# Design review: a minibinder against a Rhizobium cupin domain-containing protein

The target was a cupin domain-containing protein from Rhizobium, and the sequence used may represent only one domain of it.

Target sequence: MEEDMFKSALVGMAFLFATGAAADQPVSVELVLRSSQTIAEQQIELPQGPVEVTGSIFTIQPGASLPVHRHAFARYGYMLAGELTVSNQETGKKQTFHAGEMIIESIGKWHSGSNSGQVPVKLFVLDQAPMGAQTTELKDKD

The site was a patch of strands and adjoining loops that mixed nonpolar, polar and charged side chains. Facing it was a helical minibinder of 66 residues.

Starting binder sequence: NETEEEKRERLLKEMLAILKKKALKKGVSKEKREAVKQEHIDIVEKNPKADPGDLLMAMQMMVDMA

The predicted pose of the binder on its target:
Amino acid sequence: MEEDMFKSALVGMAFLFATGAAADQPVSVELVLRSSQTIAEQQIELPQGPVEVTGSIFTIQPGASLPVHRHAFARYGYMLAGELTVSNQETGKKQTFHAGEMIIESIGKWHSGSNSGQVPVKLFVLDQAPMGAQTTELKDKD
Amino acid sequence: NETEEEKRERLLKEMLAILKKKALKKGVSKEKREAVKQEHIDIVEKNPKADPGDLLMAMQMMVDMA
């Protein structure tokens, strides 16, 4: 896409018309994700009323898997490092995410996440939930 | 009505009981169970505002990897 367009400042040397200034942009923007749906193709519905925002970083070692769990509200993830495979336990569908990708986790669906790669996963997680609400529920209880 | 602190204490107690049962079923030695228990207490103390379900997931992974 060549939008553009926008004329970068040029730094001329022997060739005054060099156009390599794109690497010198003081600001750049890269769209990571635009979606109105979770990875389970659900419409995203926000909590009503006041919310708390929580940011966390999960570290998941190679070969480790999170227990099956679900969230009552949308959970927004951003992959900082590694390879994470998310499994929807209700449908059997699996999706794999890498560093630089965003995840809008399913609402109310049982799922798990596993480090399917060779290095630790680092995952930033953002929650917006009603004041005092628990955001994660584990399925496997004795 | 249960206070926030009382709720947190109850949840921690339930979490530790569940994890002890899983560690026994997996055959984790007594010495390792005590070390993992201390790690569980430490993670809860370092994250007083973290979601209890997220903490339980982290603690269960410590048992699974033991």
């Amino acid at each position: 896409m060549e939008e553009d367009m926008f004329k970068s400042a040029l730094v001329g040397m022997a060739f005054l018309f060099a156009t390599g200034a794109a690497a010198d942009q003081p600001v750049s923007v890269e769209l990571v994700l635009r979606s109105s749906q979770t990875i389970a193709e659900q419409q995203i519905e926000l909590p009503q009323g006041p919310v708390e925002v929580t940011g966390s970083i999960f570290t998941i070692q190679p070969g480790a898997s999170l227990p099956v769990h679900r969230h009552a509200f949308a959970r927004y993830g951003y992959m900082l490092a590694g390879e994470l495979t998310v499994s929807n336990q209700e449908t059997g569908k699996k999706q794999t995410f890498h560093a630089g990708e965003m995840i809008i986790e399913s609402i109310g669906k049982w799922h798990s996440g596993s480090n399917s790669g060779q290095v630790p996963v680092k995952l930033f997680v953002l929650d917006q939930a009603p004041m005092g609400a628990q955001t994660t529920e584990l399925k496997d209880k004795d | 009505n249960e206070t926030e602190e009382e709720k947190r204490e109850r949840l921690l107690k339930e979490m530790l009981a569940i994890l002890k049962k899983k560690a026994l079923k997996k055959g984790v030695s007594k010495e390792k169970r005590e070390a993992v228990k201390q790690e569980h207490i430490d993670i809860v103390e370092k994250n007083p505002k973290a979601d209890p379900g997220d903490l339980l997931m982290a603690m269960q992974m410590m048992v699974d990897m033991a």

All structures and binding effects described here were predicted by computation, and none was measured in an experiment.

In the starting complex, the binder's third helix supplied most of the interface. Its Met57 lay against target Phe58, Pro67, His69, Thr136 and Leu138, while its Asp54 formed a salt bridge with target Arg75. Binder Leu56, Gln60 and Met61 rested on target Leu138, Pro67 and Ala64, respectively. Outside that helix, binder Asp51 met the target stretch from Gln134 to Thr136, and binder Lys21 touched target Asp142.

Each variant made one change to the binder and was compared with the parent, meaning the best design at that point.

## Asp51 to Glu

The predicted effect of changing Asp51 to Glu was unfavorable, and the parent was kept. From the loop before the third helix, Asp51 had nestled against target Gln134 and Thr135, hydrogen bonding to the Thr135 side chain and the backbone of Thr135 and Thr136. The Glu variant could not be placed reliably on the target. Since the charge was unchanged, the extra methylene probably spoiled the fit.

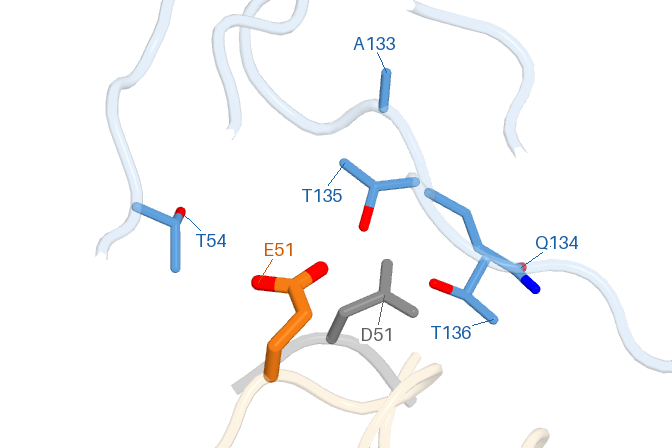
Binder Asp51 to Glu, with the old side chain in gray, the new one in orange and target residues, including Gln134, Thr135 and Thr136, in blue. Only one of the repeated predictions is pictured each time, with dashes for its possible hydrogen bonds; only those that persist from model to model count as bonds in the text.

## Lys21 to Glu

Predicted binding strength for the Lys21 to Glu variant was higher than for the parent, and the change was carried forward. Lys21, in the first helix, had leaned on target Asp142. Glu21 made no lasting target contact, but binder Pro52 now touched target Gln134. Giving up a lysine beside an aspartate would not ordinarily help, and the contacts did not clearly explain the gain.

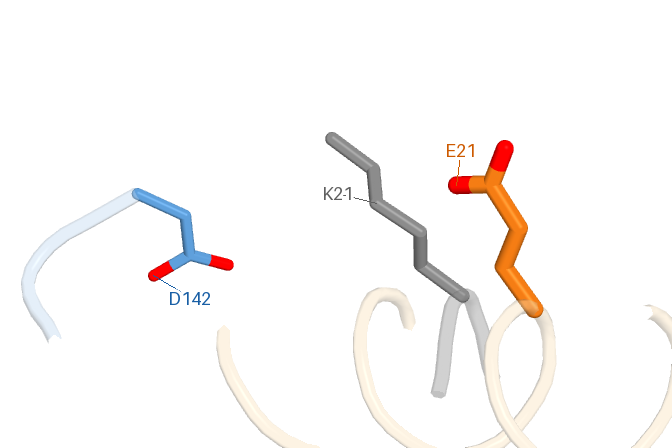
Binder Lys21 to Glu, shown with target Asp142.

## Asp51 to Asn

Changing Asp51 to Asn appeared to leave computed affinity far lower, so Asp stayed. No dependable bound arrangement emerged to compare with the parent's hydrogen bonds to target Thr135 and Thr136. Asn is nearly the size of Asp but replaces an accepting oxygen with a donor group, which may have been a poor match for the target backbone in that same geometry.

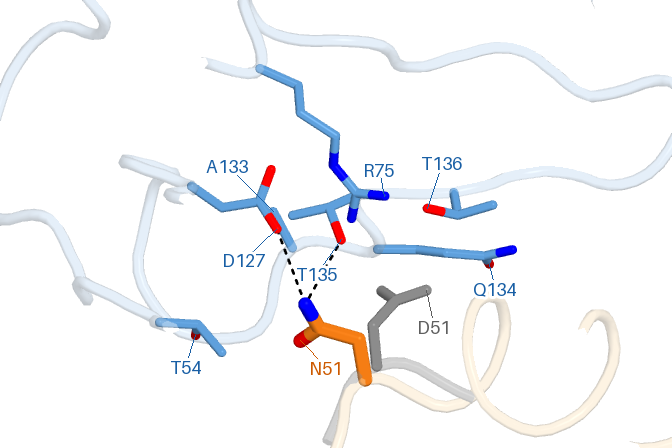
Binder Asp51 to Asn, with target Arg75, Asp127 and Ala133 through Thr136.

## Met61 to Val

The computed verdict on Met61 to Val was that it stabilized binding, and this variant became the parent. In the design carrying Glu21, Met61 had stretched from the third helix across target Ser65, Leu66 and Pro67. Val61 touched only Leu66. A compact, branched side chain may have met this nonpolar strand residue with less flexibility to lose on binding, making up for its smaller reach.

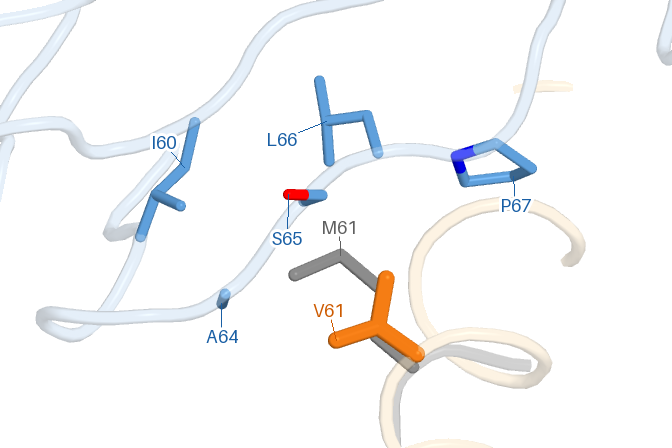
Binder Met61 to Val, beside target Ala64, Ser65, Leu66 and Pro67.

## Asp54 to Leu

Modeling suggested that the binder lost a great deal of affinity when Asp54 became Leu, and the change was dropped. Asp54, in the third helix, had paired with target Arg75, hydrogen bonded to target Thr136 and rested on target Phe58, although it sat near the like charge of target Asp127. The Leu variant had no trustworthy placement. A hydrocarbon side chain would presumably leave the polar partners unsatisfied.

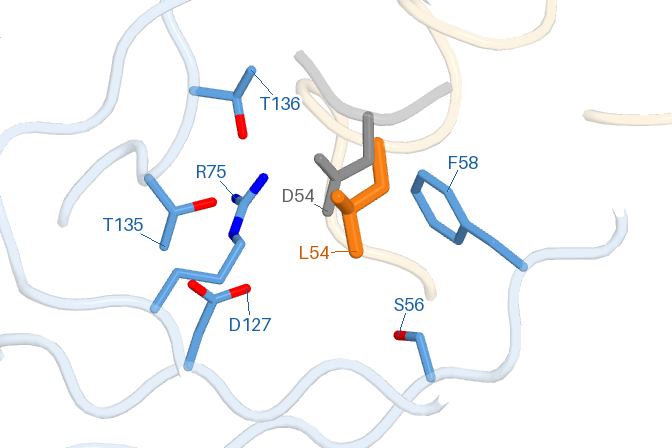
Binder Asp54 to Leu, among target Phe58, Arg75, Asp127 and Thr136.

## Met57 to Arg

Changing Met57 to Arg had a strongly unfavorable effect on predicted binding, so Met was retained. In the parent, this third-helix residue lay against target Phe58, Leu66, Pro67 and His69. With Arg, the binder's position on the target became uncertain. The likely difficulty was burying a long, charged side chain on a largely nonpolar surface.

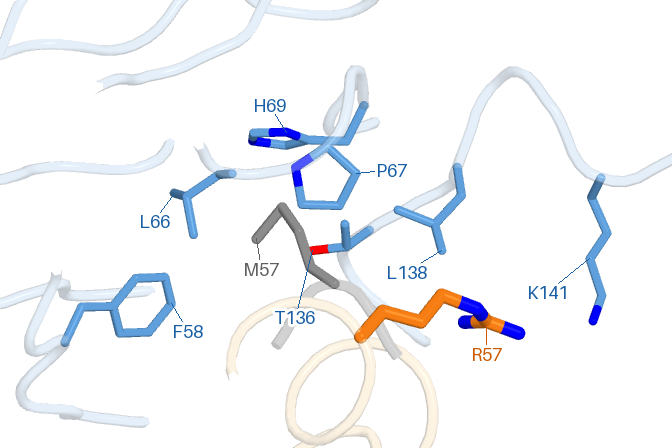
Binder Met57 to Arg, with target Phe58, Leu66, Pro67 and His69.

## Asp54 to Glu

Modeled binding for the Asp54 to Glu variant seemed far weaker than for the parent, which stayed in place. Glu54 kept the salt bridge to target Arg75, the hydrogen bond to target Thr136 and the contact with target Phe58, and it was no longer close to target Asp127. These contacts did not account for the loss. One possibility is that the longer side chain could reach the same partners only under strain.

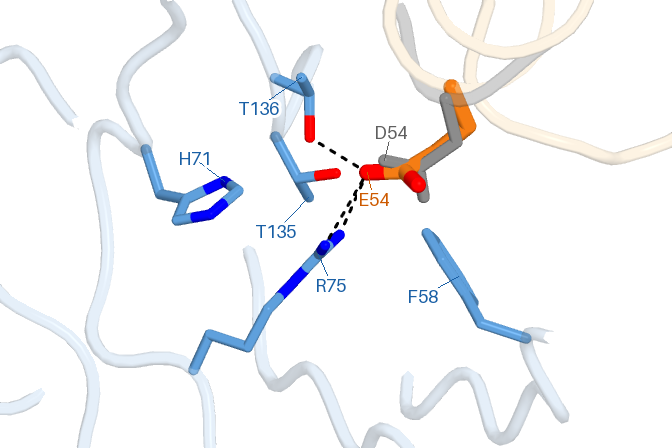
Binder Asp54 to Glu, near target Phe58, His71, Arg75 and Thr136.

## Asp51 to Ala

It seemed that changing Asp51 to Ala left predicted affinity lower, and the variant was set aside. Ala51 had no persistent contact with the target, so the hydrogen bonds to target Thr135 and Thr136 were gone. Binder Pro52 also lost touch with target Gln134. A methyl group was probably too small to offer anything in exchange for the loop's polar attachment.

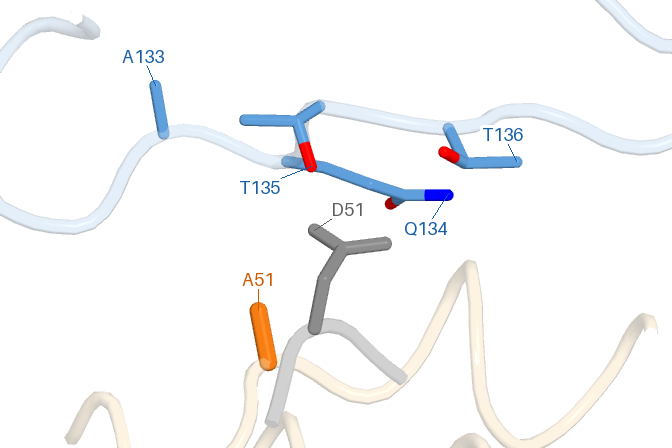
Binder Asp51 to Ala, alongside target Ala133 through Thr136.

## Gly53 to Gln

Gly53 to Gln was judged strongly destabilizing for binding in the prediction, and Gly was kept. Near the start of the third helix, Gly53 had only grazed target Gln134, Thr136 and Leu138. The Gln variant yielded no convincing complex. Glycine may have let the helix approach closely where a long side chain had no room, although no smaller replacement was tested.

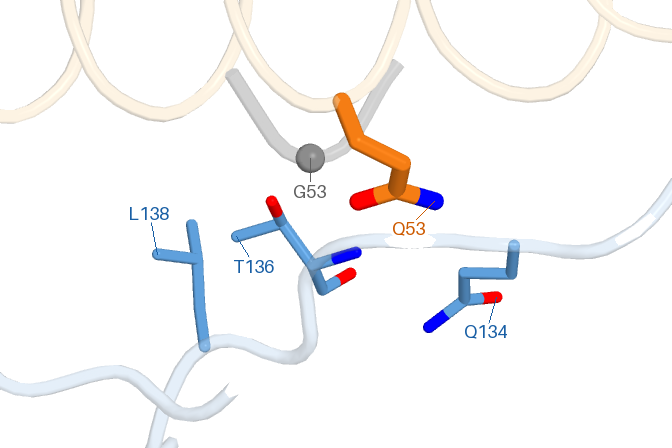
Binder Gly53 to Gln, with target Gln134, Thr136 and Leu138.

## Asp51 to His

Modeling suggested that the binder roughly retained its affinity when Asp51 became His, and the parent stood. His51 gave up the hydrogen bonds to target Thr135 and Thr136, and binder Pro52 left target Gln134. However, the histidine still lay against Thr135, and it both touched and hydrogen bonded to target Thr54. That new polar link may have compensated, which would mean that a negative charge was not essential here.

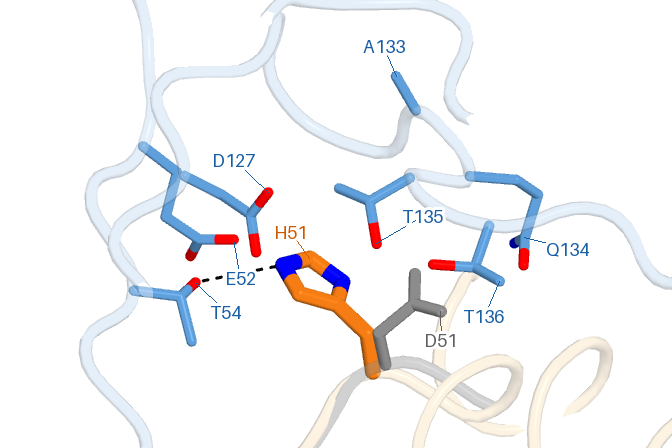
Binder Asp51 to His, near target Thr54, Gln134, Thr135 and Thr136.

## Asp54 to His

The computed effect of Asp54 to His on binding was very unfavorable, and the change was not adopted. His54 lost the links to target Arg75 and Thr136. It instead hydrogen bonded to target Ser56 and Asp127 and sat against target Ser56, Phe58 and Val125.

The whole binder shifted as well. Its Asp51 moved onto target Thr54, losing contact with target Gln134 and its backbone hydrogen bonds, while its Lys22 and Lys25 bonded to the backbone of target Asp140 and Asp142, respectively. The new contacts apparently could not replace the original polar network.

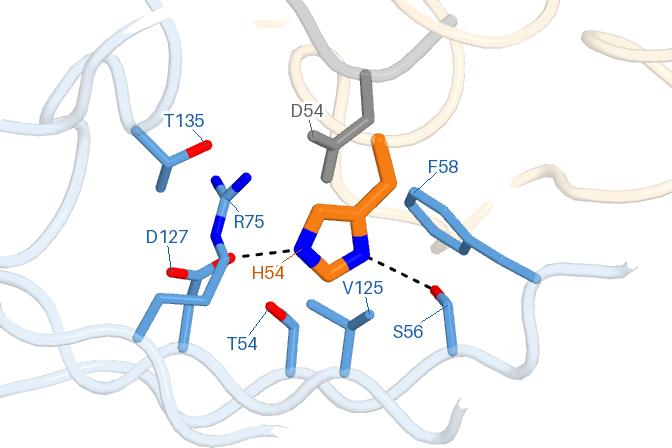
Binder Asp54 to His, among target Ser56, Phe58, Arg75, Val125 and Asp127.

## Asp51 to Phe

Expected binding strength for the Asp51 to Phe variant was lower than for the parent, so Asp remained. Phe51 rested against target Thr54, Asp127 and Thr135 but made none of the aspartate's hydrogen bonds. Histidine had also reached Thr54 and had bonded to it, so the comparison suggested that a ring needed a polar interaction to hold its own here.

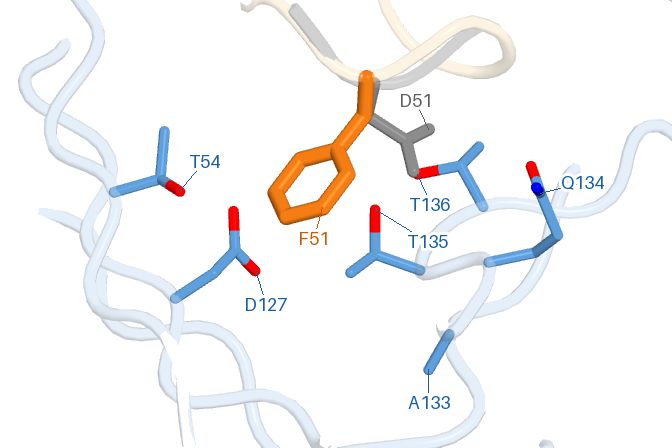
Binder Asp51 to Phe, with target Thr54, Asp127 and Thr135.

## Met59 to Gly

Changing Met59 to Gly appeared to leave modeled affinity higher, and this variant became the parent. Neither residue kept up any contact with the target from this third-helix position. Elsewhere, binder Lys22 gained a hydrogen bond to the backbone of target Asp140 and a contact with target Lys141, while binder Pro52 parted from target Gln134. Glycine usually weakens a helix, so the benefit was probably indirect, perhaps through an adjustment in how the binder's helices sat together.

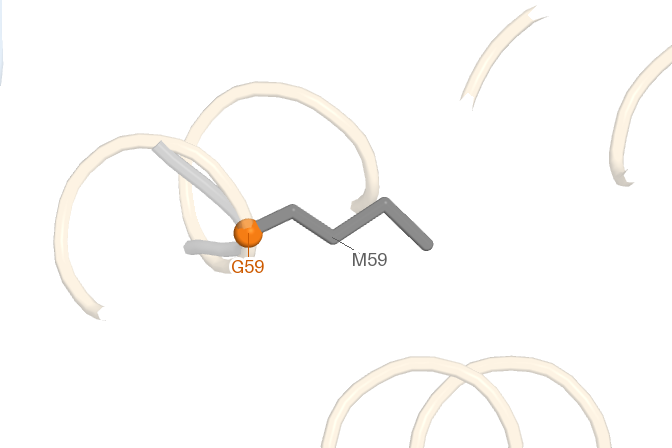
Binder Met59 to Gly, with no target residue near enough to be drawn.

## Lys22 to Tyr

The predicted verdict on Lys22 to Tyr was about neutral for binding, and Lys was kept. From the first helix, Lys22 had bonded to the backbone of target Asp140 and touched target Lys141. Tyr22 lay against target Asp142 instead. Either the exchange was even or contacts with this target loop contributed little.

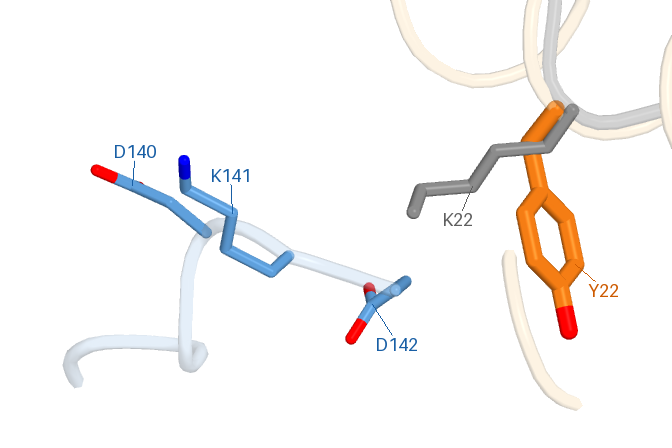
Binder Lys22 to Tyr, beside target Asp140, Lys141 and Asp142.

## Met57 to His

Modeling indicated a large loss of affinity when Met57 became His, and the variant was discarded. His57 still touched target Leu66, Pro67, His69 and Leu138 and added a hydrogen bond to the Pro67 backbone, but it no longer reached target Phe58 or Thr136. Together with the Arg result, this suggested that the patch suited a flexible, nonpolar side chain able to span it.

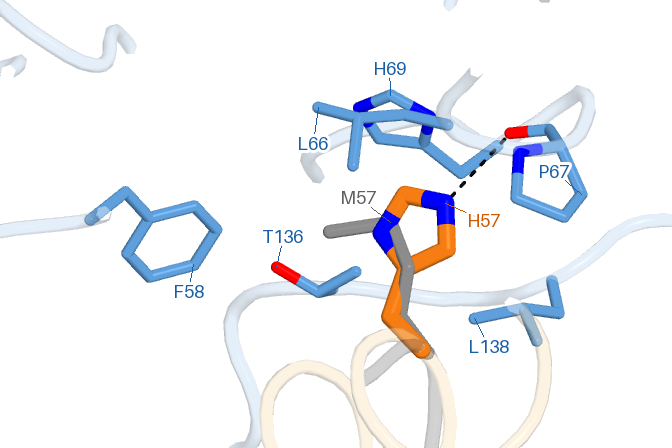
Binder Met57 to His, among target Phe58, Leu66, Pro67, His69, Thr136 and Leu138.

## Lys22 to His

Changing Lys22 to His had essentially no effect on predicted binding, and the parent was unchanged. His22 lost the contacts with target Asp140 and Lys141 and formed no stable replacements. The lysine's interactions therefore seemed dispensable, which also made them a doubtful explanation for the gain from Met59 to Gly.

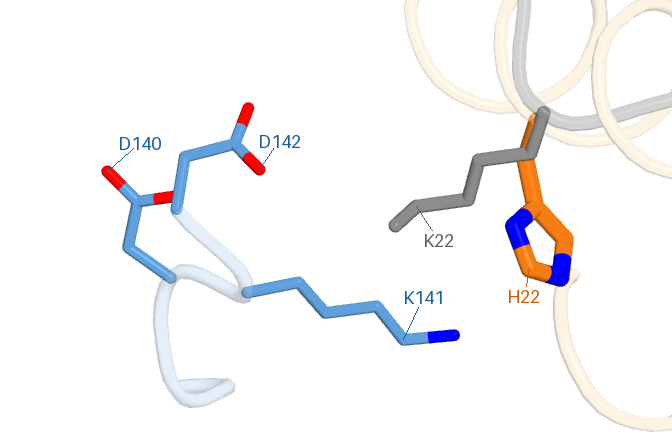
Binder Lys22 to His, with target Asp140, Lys141 and Asp142.

## Asp54 to Gln

Computed binding strength for the Asp54 to Gln variant was far below that of the parent, so Asp was retained. Gln54 touched target Phe58 but made neither the salt bridge to target Arg75 nor the hydrogen bond to target Thr136. Binder Met57 also lost its contact with Thr136. Alongside Leu, Glu and His, this result implied that both the charge and the short reach of Asp mattered.

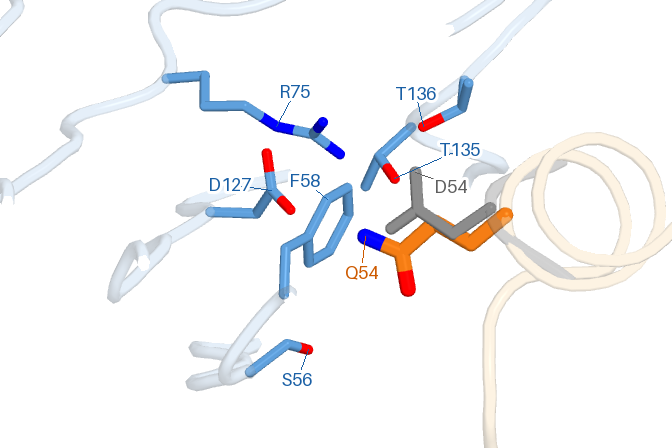
Binder Asp54 to Gln, near target Phe58, Arg75, Asp127 and Thr136.

## Lys25 to Ala

It seemed that changing Lys25 to Ala left predicted affinity about where it had been, and the change was not carried forward. Lys25 had only brushed target Asp142, and Ala25 made no sustained contact. Despite the opposite charges, such a glancing encounter at the edge of the site probably added little.

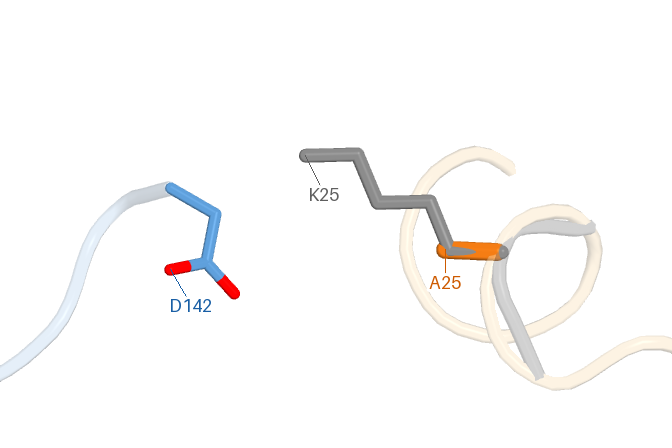
Binder Lys25 to Ala, shown with target Asp142.

## Met65 to Leu

Met65 to Leu was rated roughly neutral for modeled binding, and Met stayed. Near the end of the third helix, both side chains rested on target Ala64. This small nonpolar contact appeared to be served equally well by either hydrophobic residue.

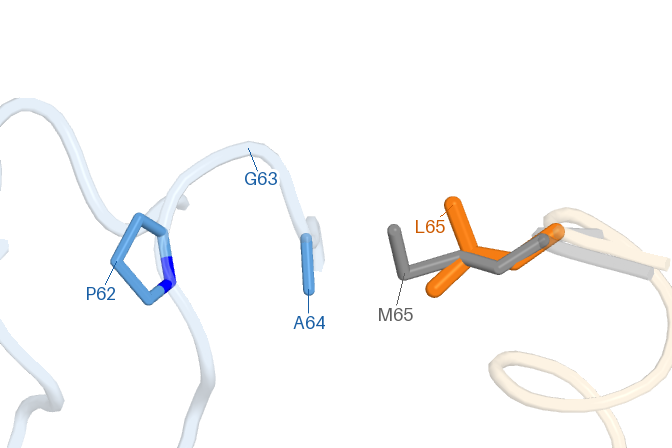
Binder Met65 to Leu, beside target Pro62, Gly63 and Ala64.

## The resulting design

The best design overall combined Lys21 to Glu, Met61 to Val and Met59 to Gly. Its predicted binding was far better than that of the starting design, and its interface was modeled with confidence.

Final binder sequence: NETEEEKRERLLKEMLAILKEKALKKGVSKEKREAVKQEHIDIVEKNPKADPGDLLMAGQVMVDMA

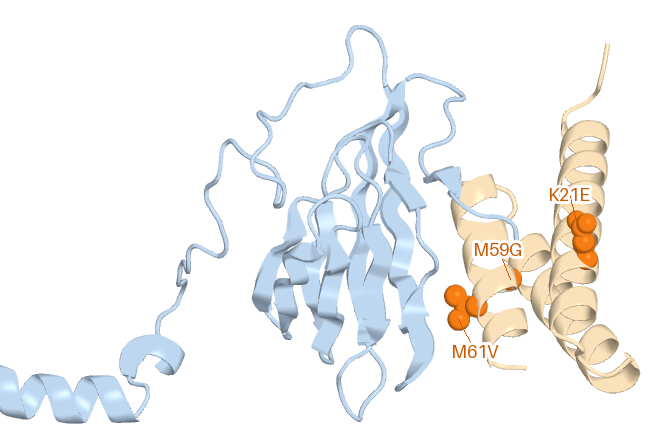
The whole final complex, with the target in pale blue, the binder in pale orange and the side chains that differ from the start as orange spheres.

## What this target wants from a binder

The predictions favored an interface centered on the binder's third helix. Position 54 called for a short, acidic side chain, with Asp engaging target Arg75 and Thr136. Position 57 called for a flexible, nonpolar one, with Met spanning target Phe58, Leu66, Pro67, His69, Thr136 and Leu138. Gly was favored at position 53, probably to allow close approach. In the preceding loop, position 51 did best with a side chain that made well-placed hydrogen bonds, either Asp to target Thr135 and Thr136 or His to target Thr54.

Around that center, the predictions preferred Val to Met at binder position 61, against target Leu66, and accepted Met or Leu at position 65. Binder Leu56 and Gln60 also contacted the target but were never varied. Binder positions 22 and 25 tolerated the replacements tried. Binder Glu21 and Gly59 were favored without steady target contacts, so their benefit may not transfer to another scaffold.

The predictions weighed most heavily against lengthening or neutralizing binder Asp54, putting a charged or polar residue in place of Met57, introducing Gln at position 53 and using Asn at position 51. Glu, Ala and Phe at position 51 carried smaller but clear predicted costs.